# Designing a nanobody against a release factor methyltransferase

The target is peptide chain release factor N(5)-glutamine methyltransferase from Actinomycetes.

Target sequence: MRSTTQFPWEPVTDRLRAAGCVFAAEEAALLAEVWEIRGPAQTEALIRRRIAGEPLEQVLGWAAFLGLRVRLGSGVFVPRRRTEYLALRAIARSFETPGAQILDLCTGSGAIALAVREHVPDARLIATDSDALALEWARQNLGTDVPLYLGDLYSALPPSLLGTFDVIVANAPYVPTDSIAGMPAEARDFEPTTALDGGSDGLVIHRRILADAARWLRPGGSLLIEISAAQLGTLREAFAAAGLRPHASHDPAREATVLEGTLPGEGSAR

Starting nanobody, numbered sequentially rather than by an antibody scheme: QVQLVESGGGLVQAGGSLRLSCAASGSISDALLMGWYRQAPGKQRELVAAILLEEIIIYADSVKGRFTLSRDNAKNTVYLQMNSLKPEDTAVYYCNVLKDNQYWGQGTQVTVSS

Structure prediction before any mutation:
Amino acid sequence: MRSTTQFPWEPVTDRLRAAGCVFAAEEAALLAEVWEIRGPAQTEALIRRRIAGEPLEQVLGWAAFLGLRVRLGSGVFVPRRRTEYLALRAIARSFETPGAQILDLCTGSGAIALAVREHVPDARLIATDSDALALEWARQNLGTDVPLYLGDLYSALPPSLLGTFDVIVANAPYVPTDSIAGMPAEARDFEPTTALDGGSDGLVIHRRILADAARWLRPGGSLLIEISAAQLGTLREAFAAAGLRPHASHDPAREATVLEGTLPGEGSAR
Amino acid sequence: QVQLVESGGGLVQAGGSLRLSCAASGSISDALLMGWYRQAPGKQRELVAAILLEEIIIYADSVKGRFTLSRDNAKNTVYLQMNSLKPEDTAVYYCNVLKDNQYWGQGTQVTVSS
């Protein structure tokens, strides 16, 4: 039902700005969209949640990711803009193999998998996460065509998928434990710690992903992970030790670092 | 809001060339993805070529070596140079720009006759 009362642009923008929202006018425009659909009372409830510090994306029920609206709700990790670079790299790799089989490991609400599906329609996607609440949103975003497995990394997957992936992409938690206190309050207070905490050096989950990646990749397949720039040296060595030929790429504008590791192709000595 | 207008389609004999243009109503310099998709009758829309983050250019296998994607930031325009055209390139070609949303043009018909 549409509202017949005009959205109070300046009052809402002023309230958001006073609460510390850097992009108050842009946020107000999104809330104006809600006002047109749900009216003043429901929109005011959303404004109050935002002012209280809840991430705008959880308040709206979606996050912008590569021009898509990824559905999510309260208590769910909000896809980061820097992770758009990881998704773009996964899309590029998927074009190298027609009908590529892609694993989105640690999919969360399904942002990377959704971006791949929308840009590479012949890709065969599979996604997994240990967060059941996040996977409920991933189901809504990905529909029934993408198999979703609840579990801890690869242990969720049927063994029949061993050696079948052309691309494994992962945005695993990589914030060092001692650095979590310094994160923005929106993340610290409203997202699950398990989606942020990568252990003392931030690499605990990455090492577990790497330990088994070669068994799940097809010959010539690639593992793609997001890391901090400071973690590159350590992880590059670990990739090489695991038999994956490393390649790092960087998006300065997003301060995004992606490490890719390629398993030798058919006919290569192991 | 971004409006996209394609031009440059038409009828061409196999082996010929066409250059598609996509003019945007606003800046495309900050687009995360810009490029071309195509859809033949009864088939799904498929990627033809795209620029990702202004640096990564991808091409569908079927067009590699024959098509070249480029842009002119001053004119807010994306181009697709299509050489060595084949009858299987016949489709409606759509411009796509990915910013805050995914924007599409109305499409331009390309028909390649034998």
């Amino acid at each position: 039902m549409r509202s017949t009362t005009q959205f109070p642009w300046e009052p809402v923008t002023d309230r958001l700005r006073a609460a510390g929202c850097v992009f108050a006018a842009e946020e107000a425009a999104l809330l104006a969209e809600v006002w047109e659909i749900r009216g003043p009372a429901q929109t005011e409830a959303l404004i109050r949640r935002r002012i209280a510090g809840e991430p705008l994306e959880q308040v709206l029920g979606w996050a912008a990711f590569l021009g898509l609206r990824v559905r999510l709700g309260s208590g769910v990790f909000v896809p980061r803009r820097r992770t758009e670079y990881l998704a773009l790299r996964a899309i590029a790799r998927s074009f190298e193999t027609p009908g590529a089989q892609i694993l989105d490991l640690c999919t969360g609400s399904g942002a990377i998998a959704l971006a791949v599906r929308e840009h590479v329609p012949d890709a065969r996607l599979i996604a997994t996460d240990s967060d059941a609440l996040a996977l409920e949103w991933a189901r809504q975003n990905l529909g029934t065509d993408v198999p979703l497995y609840l579990g801890d990394l690869y242990s969720a997957l049927p063994p029949s998928l061993l050696g079948t992936f052309d691309v494994i992409v992962a945005n695993a938690p990589y914030v060092p434990t001692d650095s979590i206190a310094g994160m923005p309050a929106e993340a610290r207070d409203f997202e699950p710690t398990t989606a942020l905490d990568g252990g003392s050096d931030g690499l605990v989950i990455h090492r577990r992903i790497l330990a088994d990646a070669a068994r799940w990749l097809r010959p010539g397949g690639s593992l793609l992970i997001e890391i901090s720039a400071a973690q590159l040296g350590t992880l590059r060595e670990a990739f090489a030790a695991a038999g994956l030929r490393p390649h790092a790429s960087h998006d300065p504008a997003r301060e995004a670092t992606v490490l890719e590791g390629t398993l030798p192709g058919e006919g290569s000595a192991r | 809001q971004v409006q996209l207008v394609e031009s440059g389609g038409g009828l061409v004999q196999a082996g010929g060339s066409l250059r598609l243009s996509c003019a945007a109503s606003g800046s495309i310099s900050d687009a995360l993805l810009m490029g071309w998709y195509r859809q033949a009758p009864g088939k799904q829309r498929e990627l033809v070529a795209a620029i990702l983050l202004e640096e990564i250019i991808i091409y569908a296998d079927s067009v590699k070596g024959r098509f070249t994607l480029s842009r002119d930031n001053a004119k807010n325009t994306v181009y697709l140079q299509m050489n060595s055209l084949k009858p299987e390139d016949t489709a409606v070609y759509y411009c796509n720009v990915l910013k805050d949303n995914q924007y599409w043009g109305q499409g331009t018909q390309v028909t390649v006759s034998s």

Every structure and binding outcome here is a computed prediction, not a measurement.

## 1. How does Leu32→Ile/Leu53→Ile/Ile56→Tyr look for binding?

Poor: predicted binding falls below that of the starting design, which stays in place. In the starting nanobody, Leu32 of the CDR1 loop rests against target Leu66 and Arg254. In CDR2, Leu53 meets target Tyr85 and Leu88, while Ile56 lies along target Arg89.

The isoleucines keep leucine's greasy character but branch closer to the backbone, and tyrosine adds a large ring. Any of these could spoil the fit, but the variant has no reliable docked position to show which does.

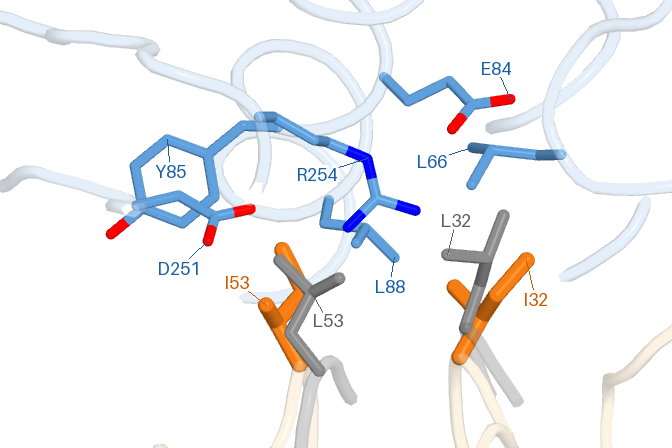
Leu32→Ile and Leu53→Ile, with old side chains in gray, new ones in orange, and target residues including Leu66, Tyr85, Leu88 and Arg254 in blue. In every panel, a dashed line is a polar contact in that particular model; the text follows the consensus of the predictions, so the two can differ.

## 2. Is binding tighter, looser or the same with Leu53→Val/Leu98→Glu/Asn101→His?

Far looser, according to the prediction, so the changes are dropped. In the binder's CDR3, Leu98 sits against target Leu66, Gly67 and His119, whereas Asn101 only grazes Gly67.

Glutamate brings a charge to a partly nonpolar patch, and valine shortens the side chain facing target Tyr85 and Leu88. Both are plausible costs, though the new contacts are too uncertain to assign blame.

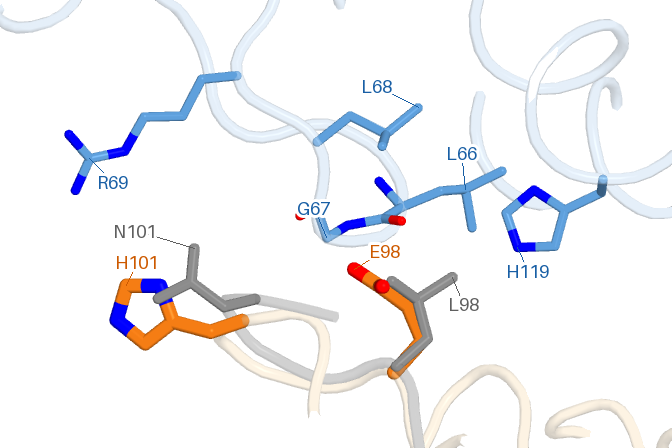
Leu98→Glu and Asn101→His laid onto the earlier pose, near target Leu66, Gly67 and His119.

## 3. Does Leu52→Met/Asn101→Ser/Gln102→Lys raise, lower or preserve binding?

It lowers predicted binding, and the starting design is kept. All three original residues make only glancing contact: Leu52 in CDR2 with target Leu88, Asn101 with target Gly67, and Gln102 in CDR3 with target Gly67, Leu68 and His119.

The variant gains a flexible methionine, a small serine and a positive charge, and cannot be placed on the target with confidence. Such light original contacts do not explain the loss.

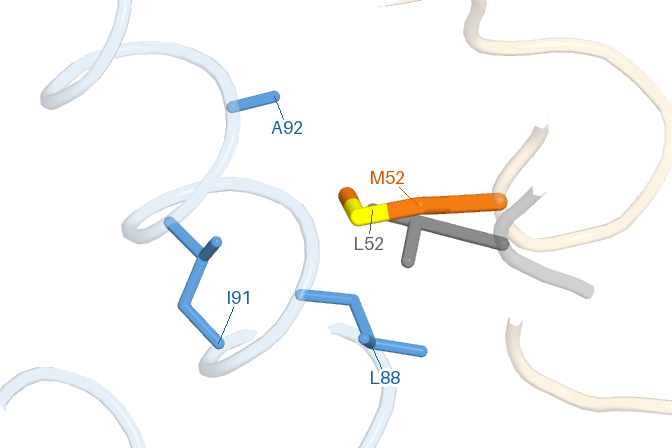
Leu52→Met beside target Leu88, Ile91 and Ala92.

## 4. Would Leu53→Val alone cost the nanobody some grip?

Yes, its modelled grip loosens, so leucine stays. This step isolates one change from step 2. Valine is still hydrophobic, but it is a carbon shorter and branches earlier. No dependable complex emerges, and a reasonable inference is that the binder needs leucine's reach and shape to nestle against target Tyr85 and Leu88.

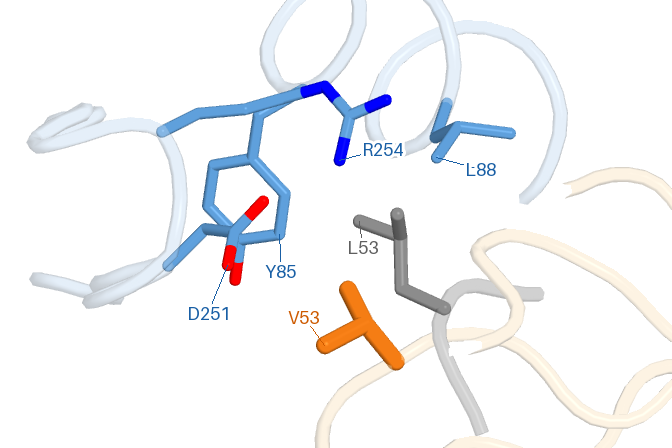
Leu53→Val with target Tyr85, Leu88, Asp251 and Arg254.

## 5. How does binding fare with Leu53→Asp?

Poorly: computed binding deteriorates, and the start remains the best design so far. Aspartate branches at the same point as leucine but ends in a charged group that prefers water. That probably suits the ring of target Tyr85 and the hydrocarbon of Leu88 badly, although the variant's placement is uncertain. A similar outline appears not to be enough here.

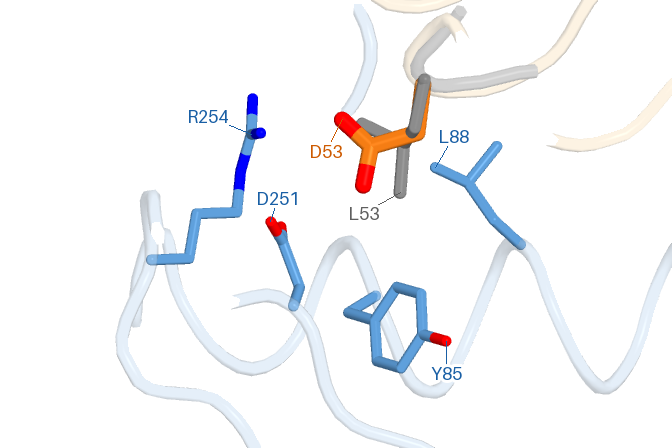
Leu53→Asp laid onto the earlier pose, with target Tyr85, Leu88, Asp251 and Arg254.

## 6. What is the verdict on Ile58→Lys/Asp100→Gly/Gln102→Asn: tighter, looser or the same?

Much tighter in the prediction, making this the best design so far. In CDR2, Ile58 touches target Ala92 and Phe95. Its replacement, lysine, keeps the Phe95 contact and adds a hydrogen bond to that residue's backbone, a natural double role for a long carbon chain with a polar tip.

In CDR3, Gly100 skims target Gly67 just as aspartate does. Asn102 turns glutamine's faint contacts into close packing against target Gly67 and a hydrogen bond to Glu118. Two unchanged binder residues also gain hydrogen bonds, Asn96 to target His119 and Trp104 to target Glu118. This polar network may account for the gain, but no single change can claim it. All three carry forward.

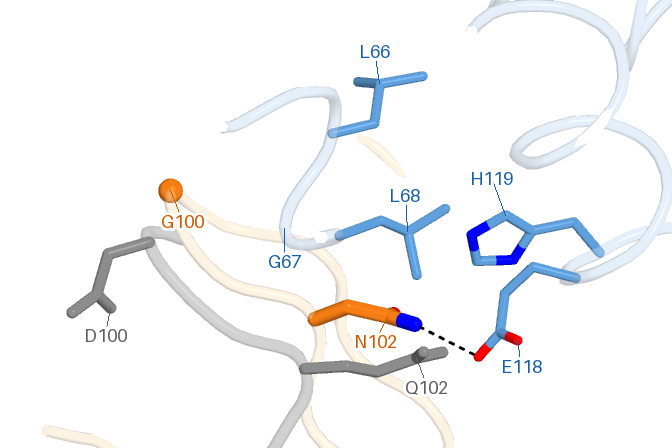
Gln102→Asn and Asp100→Gly near target Gly67, Glu118 and His119.

## 7. Consider Ala50→Pro/Leu52→Ile/Leu98→Gly: does binding rise, fall or hold?

Predicted binding falls sharply, so the step 6 design stands. There, Ala50 in CDR2 brushes target Phe95, Leu52 fits against target Ile91, Ala92 and Phe95, and Leu98 leans on target Leu66.

The variant finds no convincing binding position. Proline may distort the strand leading into the CDR2 loop, and glycine removes the side chain at 98 altogether, but this step cannot separate the three changes.

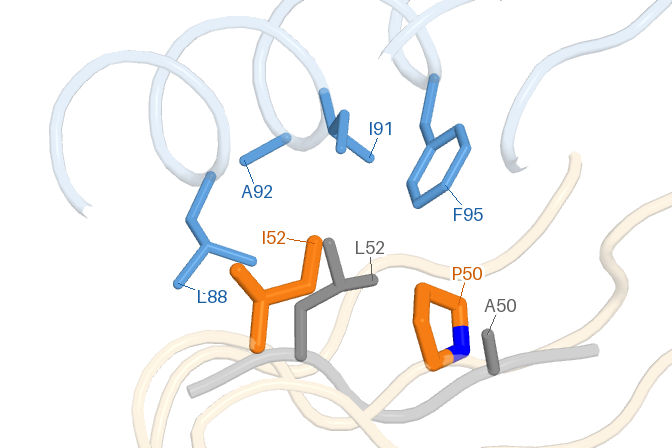
Leu52→Ile and Ala50→Pro with target Leu88, Ile91, Ala92 and Phe95.

## 8. Would the nanobody lose grip with Ser29→Ala/Met34→Leu/Leu52→Ile?

No, its predicted grip tightens, and all three changes join the best design so far. CDR1 positions 29 and 34 make no consistent contact with the target before or after. Ile52 keeps leucine's contacts with target Ala92 and Phe95 but no longer presses against Ile91.

The contacts do not explain the improvement, which might come from how the nanobody supports its own loops. Since isoleucine is acceptable at 52 here, the proline or glycine becomes the likelier cause of the loss in step 7.

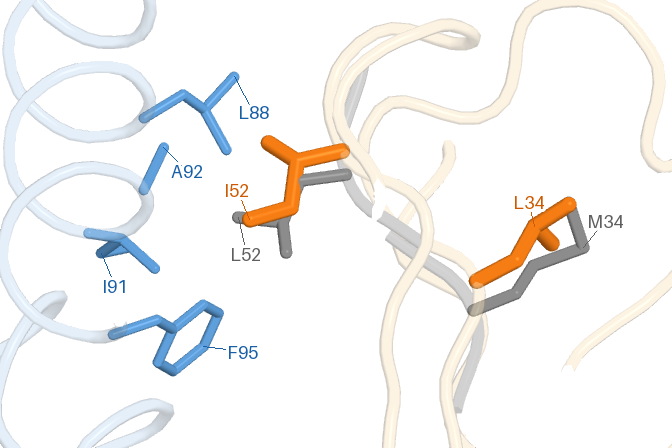
Leu52→Ile and Met34→Leu with target Leu88, Ile91, Ala92 and Phe95.

## 9. How does Leu53→Thr look for binding?

Very poor: modelled binding drops far below the step 8 design, and the change is discarded. Threonine still touches target Tyr85 and Leu88, as leucine does, so the difference presumably lies in the quality of the contact. It is shorter and carries a hydroxyl, offering less nonpolar surface. Together with valine and aspartate, it suggests that this site rewards both reach and hydrophobicity.

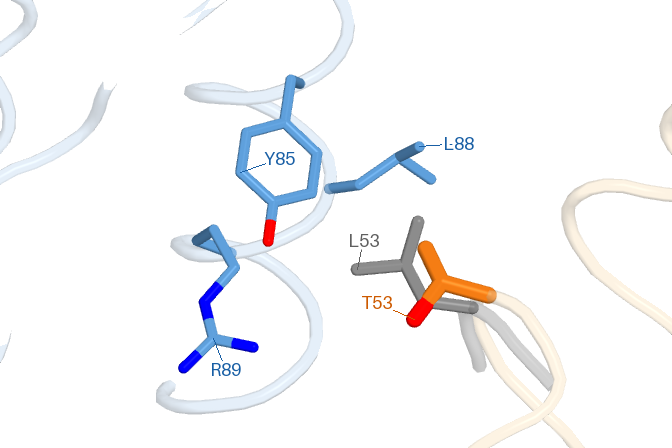
Leu53→Thr beside target Tyr85, Leu88 and Arg89.

## 10. Tighter, looser or the same with Leu32→Phe/Leu33→Asp/Asn102→Ile?

Much looser, as computed, and none of the changes is kept. The nanobody also shifts on the target. Where Leu32 now rests on target Leu88 and Arg254, Phe32 only grazes target Tyr85, Arg89, Ser249 and His250. Its CDR1 neighbor at 33 trades packing against target His119 for a salt bridge to Arg89. Position 102 leaves target Gly67 and Glu118 for the nonpolar Leu88 and Ile91.

The framework loses contacts too: Tyr37 no longer holds target His119, and Gln44 gives up its hydrogen bond to the backbone of target Pro121. The new pairings are chemically sensible, but apparently cannot repay what is lost.

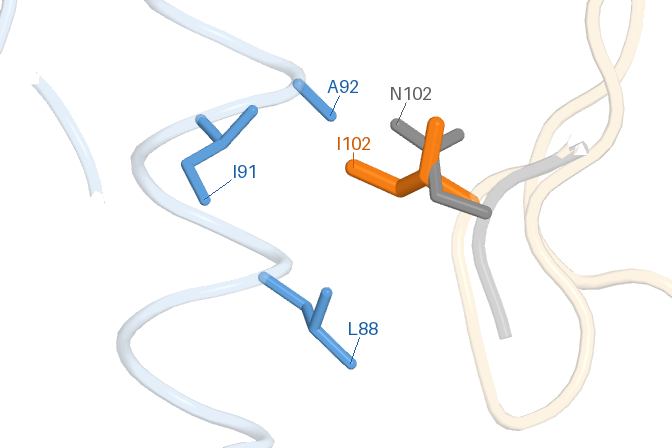
Asn102→Ile with the old binder laid onto the new pose, near target Leu88, Ile91 and Ala92.

## 11. Does Asn96→Met raise, lower or preserve binding?

It greatly lowers predicted binding, so asparagine stays. At the base of CDR3, Asn96 hydrogen bonds to target His119, while methionine merely lies against it.

The effect spreads. Binder Asn102 and Trp104 both lose their hydrogen bonds to target Glu118, and Asn102 bonds instead to target His119 and the backbones of Leu66 and Gly67. Because this is a single change, it suggests that the small amide at 96 helps organize the surrounding network.

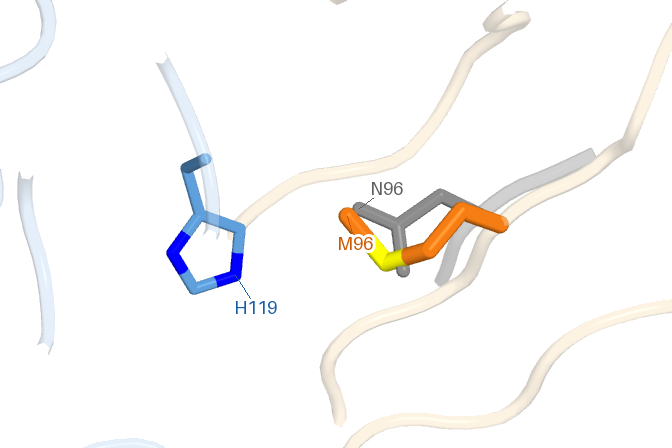
Asn96→Met next to target His119.

## 12. If Leu32→Ile/Leu98→Val/Asn102→Gly were made, would it lose grip?

Yes, its grip is expected to loosen greatly, leaving step 8 as the best design so far. Isoleucine reshapes the side chain facing target Leu88 and Arg254, valine shortens the one on target Leu66, and glycine removes the amide that bonds to target Glu118. Disturbing several footholds together may explain the loss, but there is no trustworthy bound arrangement to confirm it.

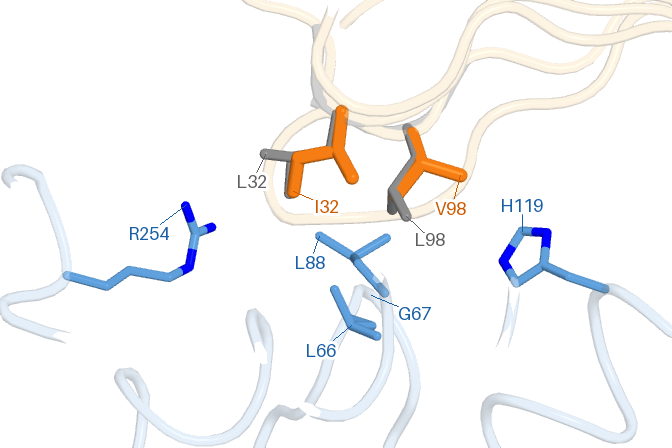
Leu32→Ile and Leu98→Val laid onto the earlier pose, near target Leu66, Leu88, His119 and Arg254.

## 13. What are the prospects for Leu32→Phe/Leu33→Arg/Leu98→Arg?

Very poor: predicted binding deteriorates steeply, and the changes are set aside. The three leucines cover target Leu88 and Arg254, His119, and Leu66, respectively. A rigid ring and two long, positively charged side chains may be hard to accommodate there, particularly with the target's own Arg254 in the site. Where this variant would sit remains unresolved.

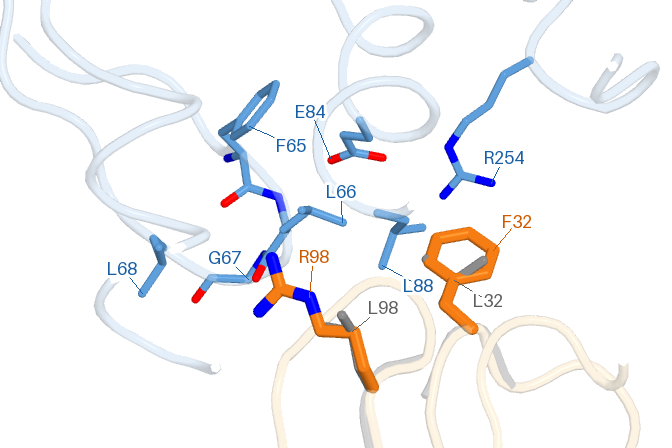
Leu32→Phe and Leu98→Arg laid onto the earlier pose, near target Leu66, Gly67, Leu88 and Arg254.

## 14. Is binding tighter, looser or the same with Leu32→Asp?

Tighter in the prediction, and the change is kept. Leucine simply rests against target Leu88 and Arg254. Aspartate preserves the Leu88 contact and forms a salt bridge with Arg254, the likely source of the gain.

The same substitution weakens predicted binding at position 53. The difference probably lies in the partners: a largely nonpolar pair there, and a complementary charge within reach here.

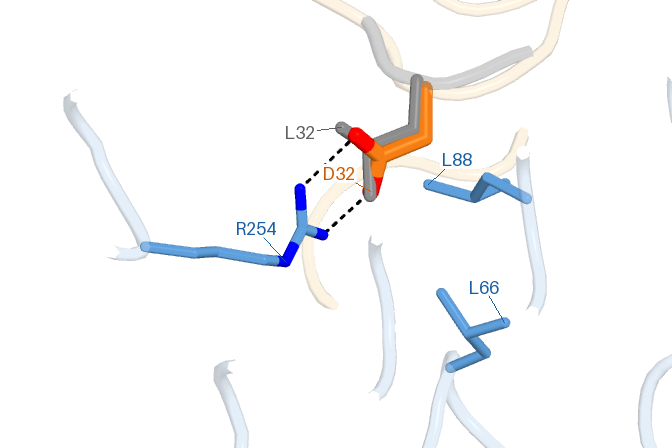
Leu32→Asp with target Leu66, Leu88 and Arg254.

## What does this target want from a binder?

The step 14 design is the best overall, with predicted binding far better than the start and a confidently modelled interface. It carries Ser29→Ala/Leu32→Asp/Met34→Leu/Leu52→Ile/Ile58→Lys/Asp100→Gly/Gln102→Asn.

Final sequence: QVQLVESGGGLVQAGGSLRLSCAASGSIADADLLGWYRQAPGKQRELVAAIILEEIIKYADSVKGRFTLSRDNAKNTVYLQMNSLKPEDTAVYYCNVLKGNNYWGQGTQVTVSS

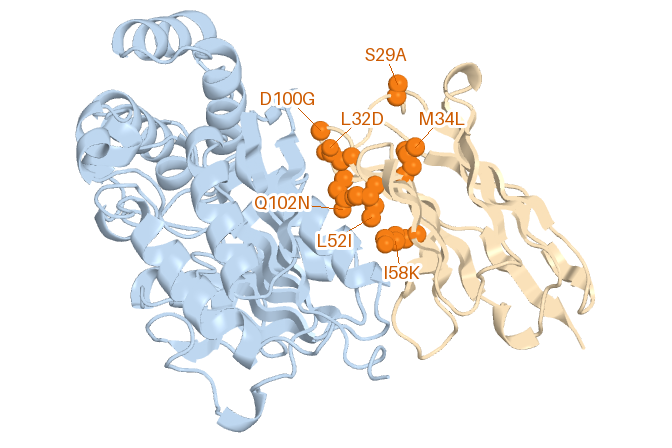
The whole final complex, with the target in pale blue, the binder in pale orange and side chains that differ from the start as orange spheres.

The predictions favor hydrophobic side chains along the target helix that runs through Tyr85 and Phe95. Binder Leu53 covers target Tyr85 and Leu88, Ile52 and Ile56 meet target Ala92, and Ile52 and framework Leu47 touch target Phe95. Nearby, binder Leu98 rests on target Leu66 and Leu33 on target His119.

They also favor charges that have partners: Asp32 with target Arg254, and Lys58, which in the final model lies on target Phe95 and forms a salt bridge with Glu96. Only the aspartate's benefit is tested alone. Hydrogen bonds complete the interface, from binder Asn96 to target His119, from Asn102 and Trp104 to target Glu118, and from framework Tyr37 and Gln44 to the backbones of target His119 and Pro121.

The clearest things to avoid, by these predictions, are shorter or polar side chains at binder position 53 and methionine in place of Asn96. Combined changes argue more tentatively against shrinking or charging Leu98, charging Leu33, removing the amide at 102, or placing phenylalanine at 32 or proline at 50.